# Tuning a nanobody against a glyoxalase-family protein

The target was an alphaproteobacterial member of the glyoxalase/bleomycin resistance protein/dioxygenase superfamily, or possibly one domain of it. The binder was a nanobody of 124 residues.

Target sequence: MTAALGRIVIYTKKIDQMAEFYSRHFGFSVHRPDGDRLVELRPRDFGLTILLHPAAAPQAEGQSLIKLVFDIEDVGSFCARSRANGLTFGKIHQADGYVFANARDPSRNPIQISSRAFAQP

Starting nanobody: QVQLVESGGGLVQAGGSLKVSCAASGRAISRRIMAWFRQAPGKEREFVSGIDYFGSTLYADSVKGRFTISRDNTKNTVSLQMDSLKPEDTAVYYCAALGGYAGSAVDPESYKYWGQGTQVTVSS

In silico complex, binder last:
Amino acid sequence: MTAALGRIVIYTKKIDQMAEFYSRHFGFSVHRPDGDRLVELRPRDFGLTILLHPAAAPQAEGQSLIKLVFDIEDVGSFCARSRANGLTFGKIHQADGYVFANARDPSRNPIQISSRAFAQP
Amino acid sequence: QVQLVESGGGLVQAGGSLKVSCAASGRAISRRIMAWFRQAPGKEREFVSGIDYFGSTLYADSVKGRFTISRDNTKNTVSLQMDSLKPEDTAVYYCAALGGYAGSAVDPESYKYWGQGTQVTVSS
């Protein structure tokens, strides 16, 4: 039996802004179970669940060494649509056989869209 | 860019079983969400089952427990084992690959690449 990576917990002072952000830009559905202070961001079909956890007042934002990467075949079109919806990515970087662009969520955590998953050797 | 070829369709009696297969080719196609859709005469194309490249599966409620989607990474194929077939399962079955700018895996509009389809007919 092998354990699967099923959930990522993100500590944030901006629970509602974060839920709206991931729902609007990446299609997560927002679930707020009764009696639970965690907010679940469930992927629409496949993928990991993000759990939003309240952060303590002294915790600094933007200190994560972990970047969330979303697999997108057409990075350019995604950037254009995201900009129209209020999320601006940085420049599109060319790598060996794929492209990617970076941004930050409302808590300043790094995120990326990348076509690497669709590249062939 | 991506070619999908279905095979394995045919005529089967109700209660029987049939396996359809989809061979995929092209760049990064083995790393895509793959799905089966079906279309009966006079109806819209509907989602049947999907599988990601990690092996996680998704099924329409109408086929849960009767159909099993699987993939073979070495042959770059996706298969749909259909058991306990009913006349209502009669349709053209299409293999599809999710595009990189995709919405829901259950919506046919999310899929960029489609096969030509294979007919499955379930007789009474």

The site spanned three stretches of the target: a loop from Arg44 to Phe46, a loop and helix from Ile72 to Arg81, and a segment from Ala117 to Gln120. Numbering runs sequentially along each chain, without an antibody scheme. All structures and binding effects described here were predicted rather than measured.

## 1. p.Ala28Gly

With p.Ala28Gly in CDR1, the first of the three binding loops, the design was predicted to outperform the starting nanobody. The start could not be placed reliably on the target, whereas this design settled with Gly28 grazing the target's Ala117, Phe118 and Gln120. Glycine has no side chain and allows unusual backbone angles, which may have let the loop approach more closely. This became the best design so far.

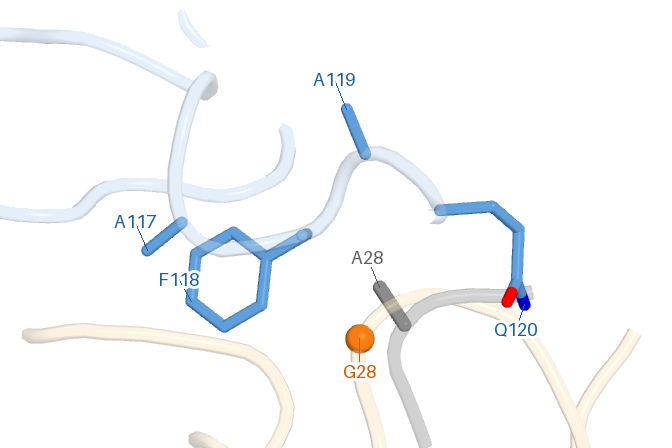
The p.Ala28Gly substitution, with the old side chain in gray, the new residue in orange, and target Ala117, Phe118, Ala119 and Gln120 in blue. Throughout, dashed lines are the polar contacts of just the one model drawn; the text goes by what most predictions agree on, which may be fewer bonds.

## 2. p.Gly26His, p.Asp52Pro and p.Ser104Leu

For the design combining p.Gly26His, p.Asp52Pro and p.Ser104Leu, computed binding strength shrank sharply. Previously, Gly26 in CDR1 had made no lasting contact, Asp52 in CDR2 had rested against target Phe46, and Ser104 in CDR3 had leaned on target Arg44 while hydrogen bonding to the neighboring Asp45.

Afterward, no dependable binding arrangement emerged. Leucine's side chain cannot form that hydrogen bond, and proline restricts the backbone, but the blame could not be divided among the substitutions. All three were dropped.

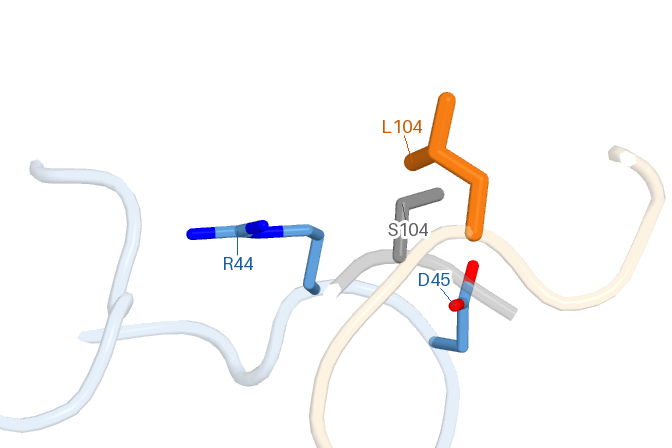
The p.Ser104Leu substitution with target Arg44 and Asp45.

## 3. p.Arg32Lys

Where p.Arg32Lys was made in CDR1, predicted affinity fell steeply. Arg32 had formed a salt bridge with target Glu73 and lain against target Phe118. Lysine kept the positive charge, yet the nanobody's placement became uncertain. Charge alone was apparently insufficient: arginine's flat guanidinium group may be better suited to meeting a carboxylate and an aromatic ring together. Arg32 stayed.

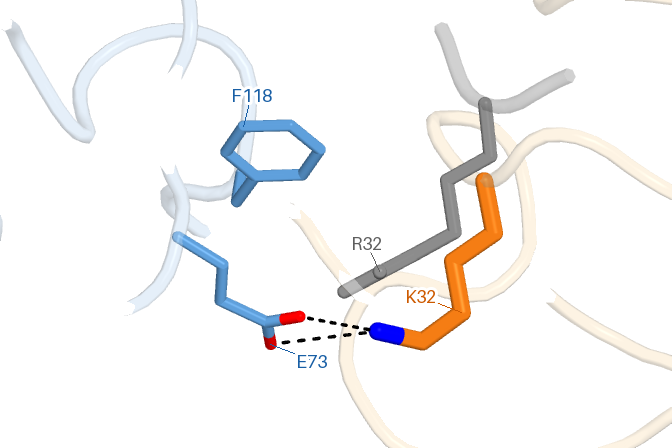
The p.Arg32Lys substitution with target Glu73 and Phe118.

## 4. p.Gly99Asn

Next came p.Gly99Asn in CDR3, which lowered the expected affinity relative to the best design so far. Gly99 had only brushed the target's Glu73 and Phe118, and the asparagine design gave no reliable complex. With so little direct contact to lose, the cost may have come from crowding or an altered loop shape. Glycine was retained.

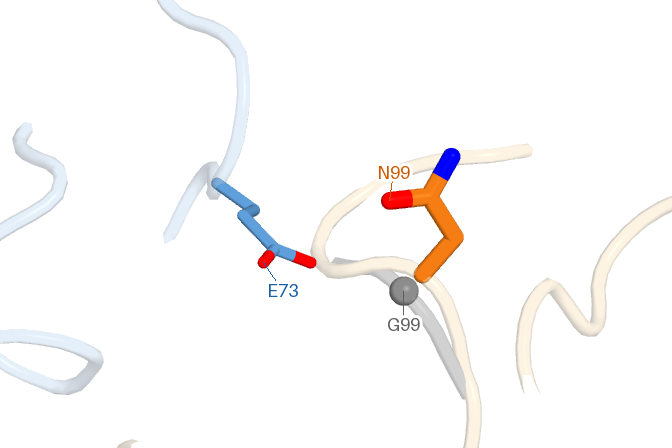
The p.Gly99Asn substitution with target Glu73.

## 5. p.Asp52Asn

The p.Asp52Asn design's modelled grip on the target was far looser than before. Asp52 in CDR2 had sat against target Phe46, and with asparagine the nanobody no longer found a convincing position. The two side chains are nearly the same size, so this contact did not explain the loss. The substitution was discarded.

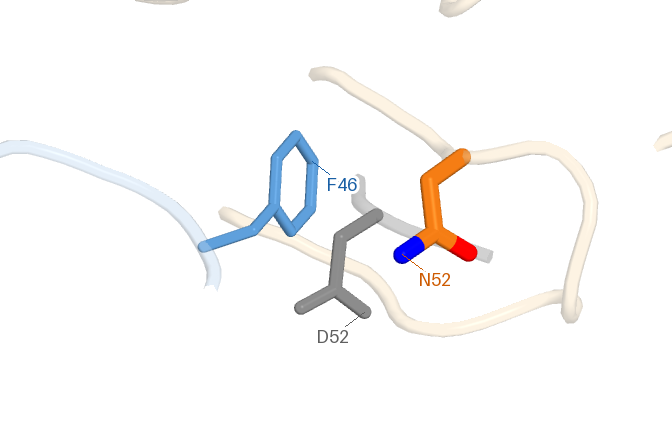
The p.Asp52Asn substitution with target Phe46.

## 6. p.Arg31Ser

Carrying p.Arg31Ser in CDR1, the nanobody was predicted to bind better than the best design so far. Arg31 had pressed against target Ala117. Serine kept that contact and added a hydrogen bond to the same residue's backbone, although the nanobody's Ser104 lost its packing against target Arg44. A short side chain with a hydroxyl probably suited this patch of backbone better than a long, flexible one. Ser31 was carried forward alongside Gly28.

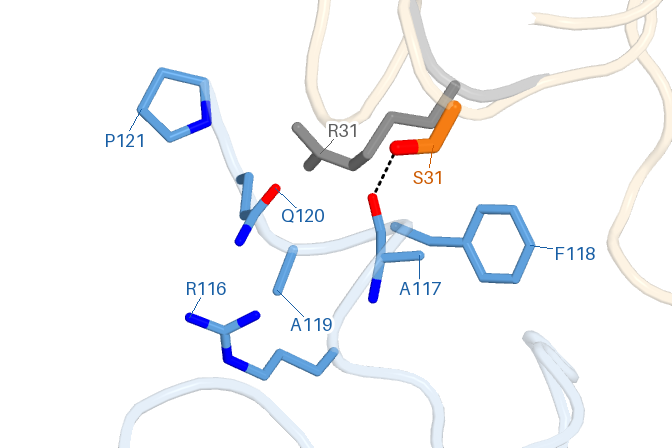
The p.Arg31Ser substitution with the target segment from Arg116 to Pro121.

## 7. p.Gly100Ile

With p.Gly100Ile in CDR3, the best design so far remained the better predicted binder. Gly100 had skimmed the target's Asp71, Ile72, Glu73 and Phe118, while isoleucine made only faint contact with Glu73 and Asp74. The added bulk bought no real packing, and a branched hydrocarbon was plausibly a poor match for this acidic loop. It was not kept.

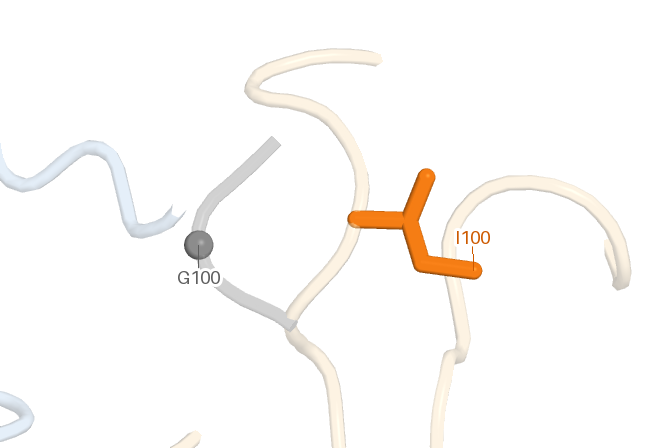
The p.Gly100Ile substitution, with the earlier nanobody laid onto the new pose.

## 8. p.Ser31Ile, p.Ile33Leu and p.Tyr113Arg

For the design with p.Ser31Ile, p.Ile33Leu and p.Tyr113Arg, predicted binding strength dropped greatly. In CDR1, Ser31 had hydrogen bonded to the backbone of target Ala117, and Ile33 had packed against target Phe46. In CDR3, Tyr113 had both touched and hydrogen bonded to target Glu73.

The new design had no trustworthy position on the target. Disturbing contacts with all three stretches of the site may have been too much, though no single culprit could be identified. None of the substitutions was retained.

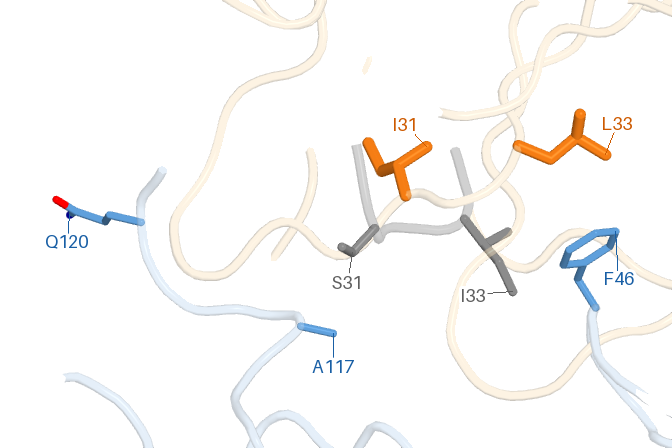
The p.Ser31Ile and p.Ile33Leu substitutions with target Phe46, Ala117 and Gln120.

## 9. p.Tyr113Met

Where p.Tyr113Met was made alone, computed affinity plunged. Tyrosine had offered target Glu73 a packing surface and a hydrogen bond, and without it the complex could not be modelled with confidence. Methionine has neither the ring nor the hydroxyl, so either loss could have mattered. Replacing this tyrosine may also have hurt design 8. Tyr113 stayed.

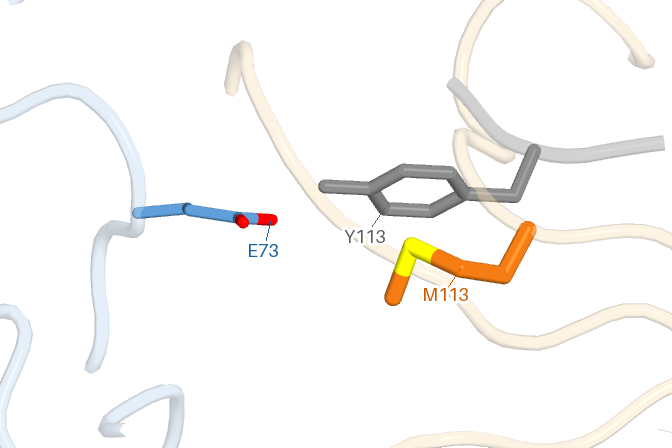
The p.Tyr113Met substitution with target Glu73.

## 10. p.Gly50Ala, p.Phe54Gly and p.Ser104Arg

This design joined p.Gly50Ala and p.Phe54Gly in CDR2 with p.Ser104Arg in CDR3. Relative to the best design so far, predicted affinity was raised.

Ala50 packed against target Phe46, which glycine had scarcely reached, while position 54 had no consistent contact before or after. Ser104 had been only lightly touching the target's Arg44 and Asp45. Arginine lay against both and formed a salt bridge with Asp45, despite bringing its positive charge near Arg44.

Elsewhere, the nanobody's Gly100 gained backbone hydrogen bonds with target Glu73 and Asp74, and its Ala105 stopped packing against target Phe46. The new polar contacts and the added methyl group could each have helped, but their effects were not separated. All three substitutions were carried forward.

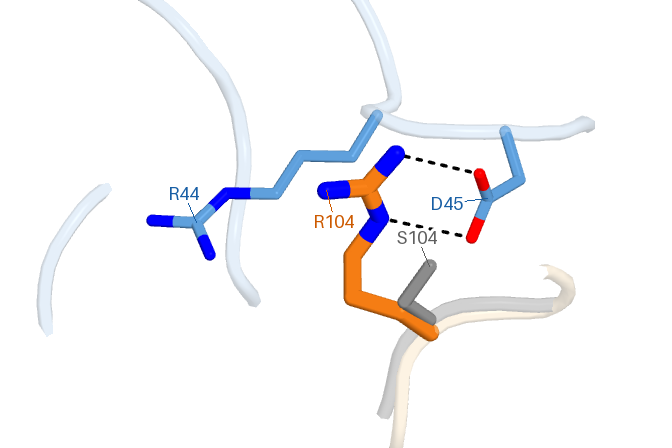
The p.Ser104Arg substitution with target Arg44 and Asp45.

## 11. p.Arg32Leu, p.Leu58Pro and p.Gly99Glu

With p.Arg32Leu, p.Leu58Pro and p.Gly99Glu, the nanobody's expected grip was much looser, and no clear binding mode remained. Leucine could not reproduce Arg32's salt bridge to target Glu73. Proline replaced a CDR2 side chain that had rested on target Asp45 and Phe46. Glutamate put a negative charge where Gly99 had grazed the acidic Glu73. Any of these could have done harm, and the set was discarded.

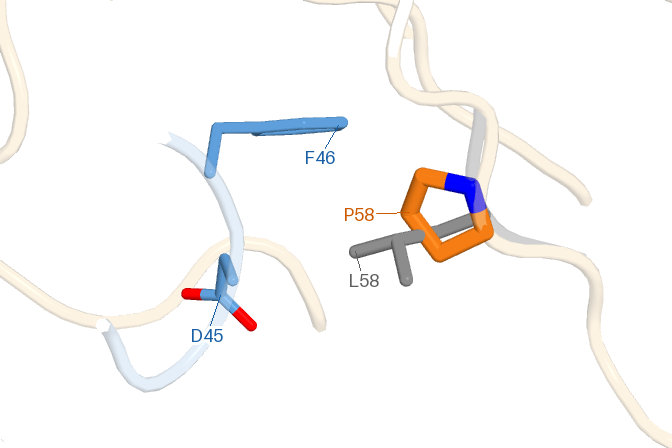
The p.Leu58Pro substitution with target Asp45 and Phe46, the variant laid onto the earlier design's pose.

## 12. p.Asp52Asn

Carrying p.Asp52Asn, now on an updated background, the nanobody was predicted to bind worse than the best design so far. The penalty was milder than in design 5, and this time asparagine packed against target Phe46 as aspartate had. The contacts again offered no explanation, but two losses suggested that the carboxylate mattered, perhaps in supporting the loop's shape. Asp52 was kept.

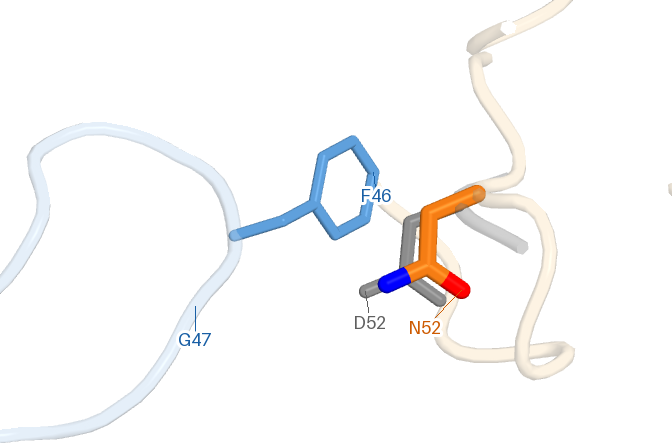
The p.Asp52Asn substitution with target Phe46 and Gly47.

## 13. p.Thr57Lys and p.Arg104Leu

After p.Thr57Lys and p.Arg104Leu, the best design so far was still the stronger binder in the predictions. Position 57 in CDR2 only brushed target Phe46 with either side chain. Leu104 stayed against target Arg44 but lost the packing and salt bridge with Asp45, and the nanobody's Tyr101 no longer packed against target Ser77.

Removing the like-charge pairing with Arg44 seemingly did not repay those losses, although Lys57 may also have contributed. Neither substitution was kept.

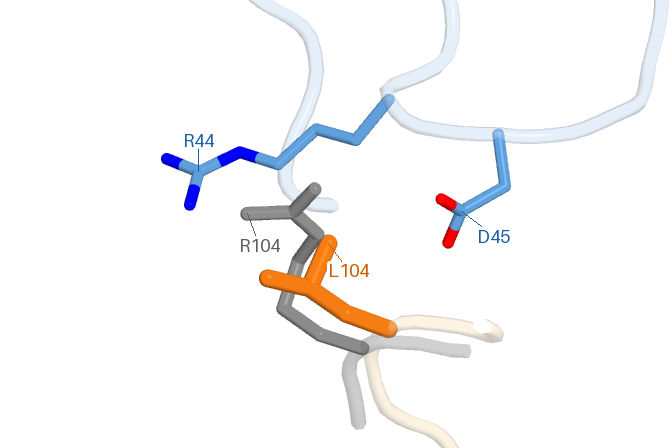
The p.Arg104Leu substitution with target Arg44 and Asp45.

## 14. p.Leu58Ile, p.Tyr101Arg and p.Tyr113Ala

For the design with p.Leu58Ile, p.Tyr101Arg and p.Tyr113Ala, modelled binding strength shrank drastically, and the nanobody's position became unreliable. Leu58 had contacted target Asp45 and Phe46, and Tyr113 had hydrogen bonded to target Glu73. Tyr101 in CDR3 had lain along the target helix at Ser77, Phe78 and Arg81, hydrogen bonding to the last.

Arg101 might have been repelled by target Arg81, but design 9 had shown that replacing Tyr113 could be very costly by itself. All three substitutions were dropped.

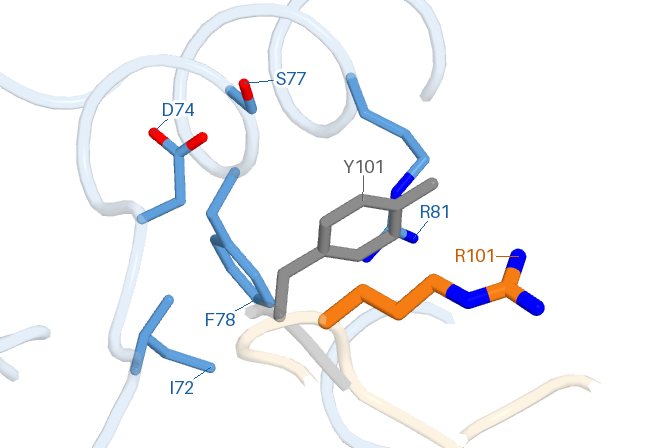
The p.Tyr101Arg substitution with target Ile72, Asp74, Ser77, Phe78 and Arg81.

## 15. p.Ser56Asp and p.Tyr101Leu

With p.Ser56Asp and p.Tyr101Leu, the predicted grip was tighter than before. Asp56 in CDR2 rested against target Phe46, as serine had. Leu101 preserved the packing against target Ser77, Phe78 and Arg81 while giving up the hydrogen bond, suggesting that nonpolar contact sufficed on this helix. The contacts did not reveal why the design improved or which substitution was responsible. Both were kept.

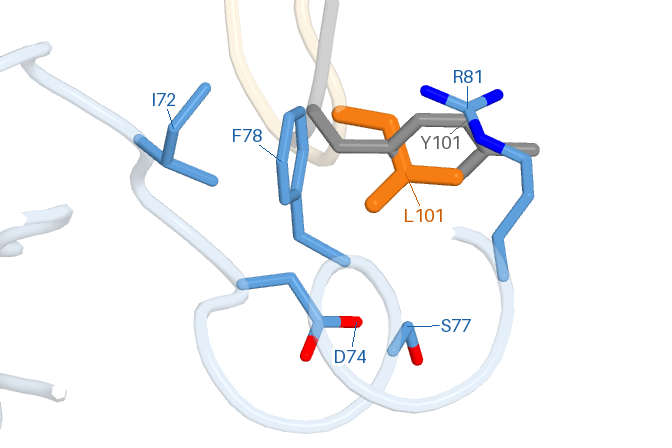
The p.Tyr101Leu substitution with target Ile72, Asp74, Ser77, Phe78 and Arg81.

## The final design

Design 15 was the best overall, carrying p.Ala28Gly, p.Arg31Ser, p.Gly50Ala, p.Phe54Gly, p.Ser56Asp, p.Tyr101Leu and p.Ser104Arg. It was predicted to bind far better than the start, with moderate confidence in the modelled interface.

Final nanobody: QVQLVESGGGLVQAGGSLKVSCAASGRGISSRIMAWFRQAPGKEREFVSAIDYGGDTLYADSVKGRFTISRDNTKNTVSLQMDSLKPEDTAVYYCAALGGLAGRAVDPESYKYWGQGTQVTVSS

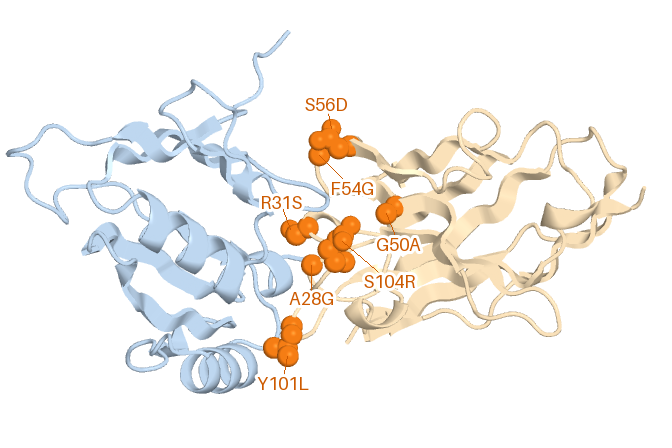
The final complex, with the target in pale blue, the nanobody in pale orange, and side chains that differ from the start as orange spheres.

## What this target wants from a binder

Around target Phe46, the predictions favored close packing from the nanobody's Ile33, Ala50, Asp52, Asp56 and Leu58, with aspartate preferred over asparagine at 52. Beside it, target Asp45 paired with Arg104 and the backbone of Ala105.

At target Glu73, they favored arginine at nanobody position 32 and tyrosine at 113, where single replacements were very costly. Glycine was preferred at 99 and 100, the latter hydrogen bonding through its backbone to target Glu73 and Asp74. The adjoining target helix accepted a nonpolar leucine at 101.

Along target Ala117 to Gln120, they favored small CDR1 residues at 28 and 31. Gly28 and Ser31, together with Arg27, hydrogen bonded to the target's backbone.

The predictions argued against adding side chains at 99 or 100 and, less directly, against leucine at 104. They also warned against assuming that conservative swaps were safe, since lysine at 32 and asparagine at 52 each weakened computed binding.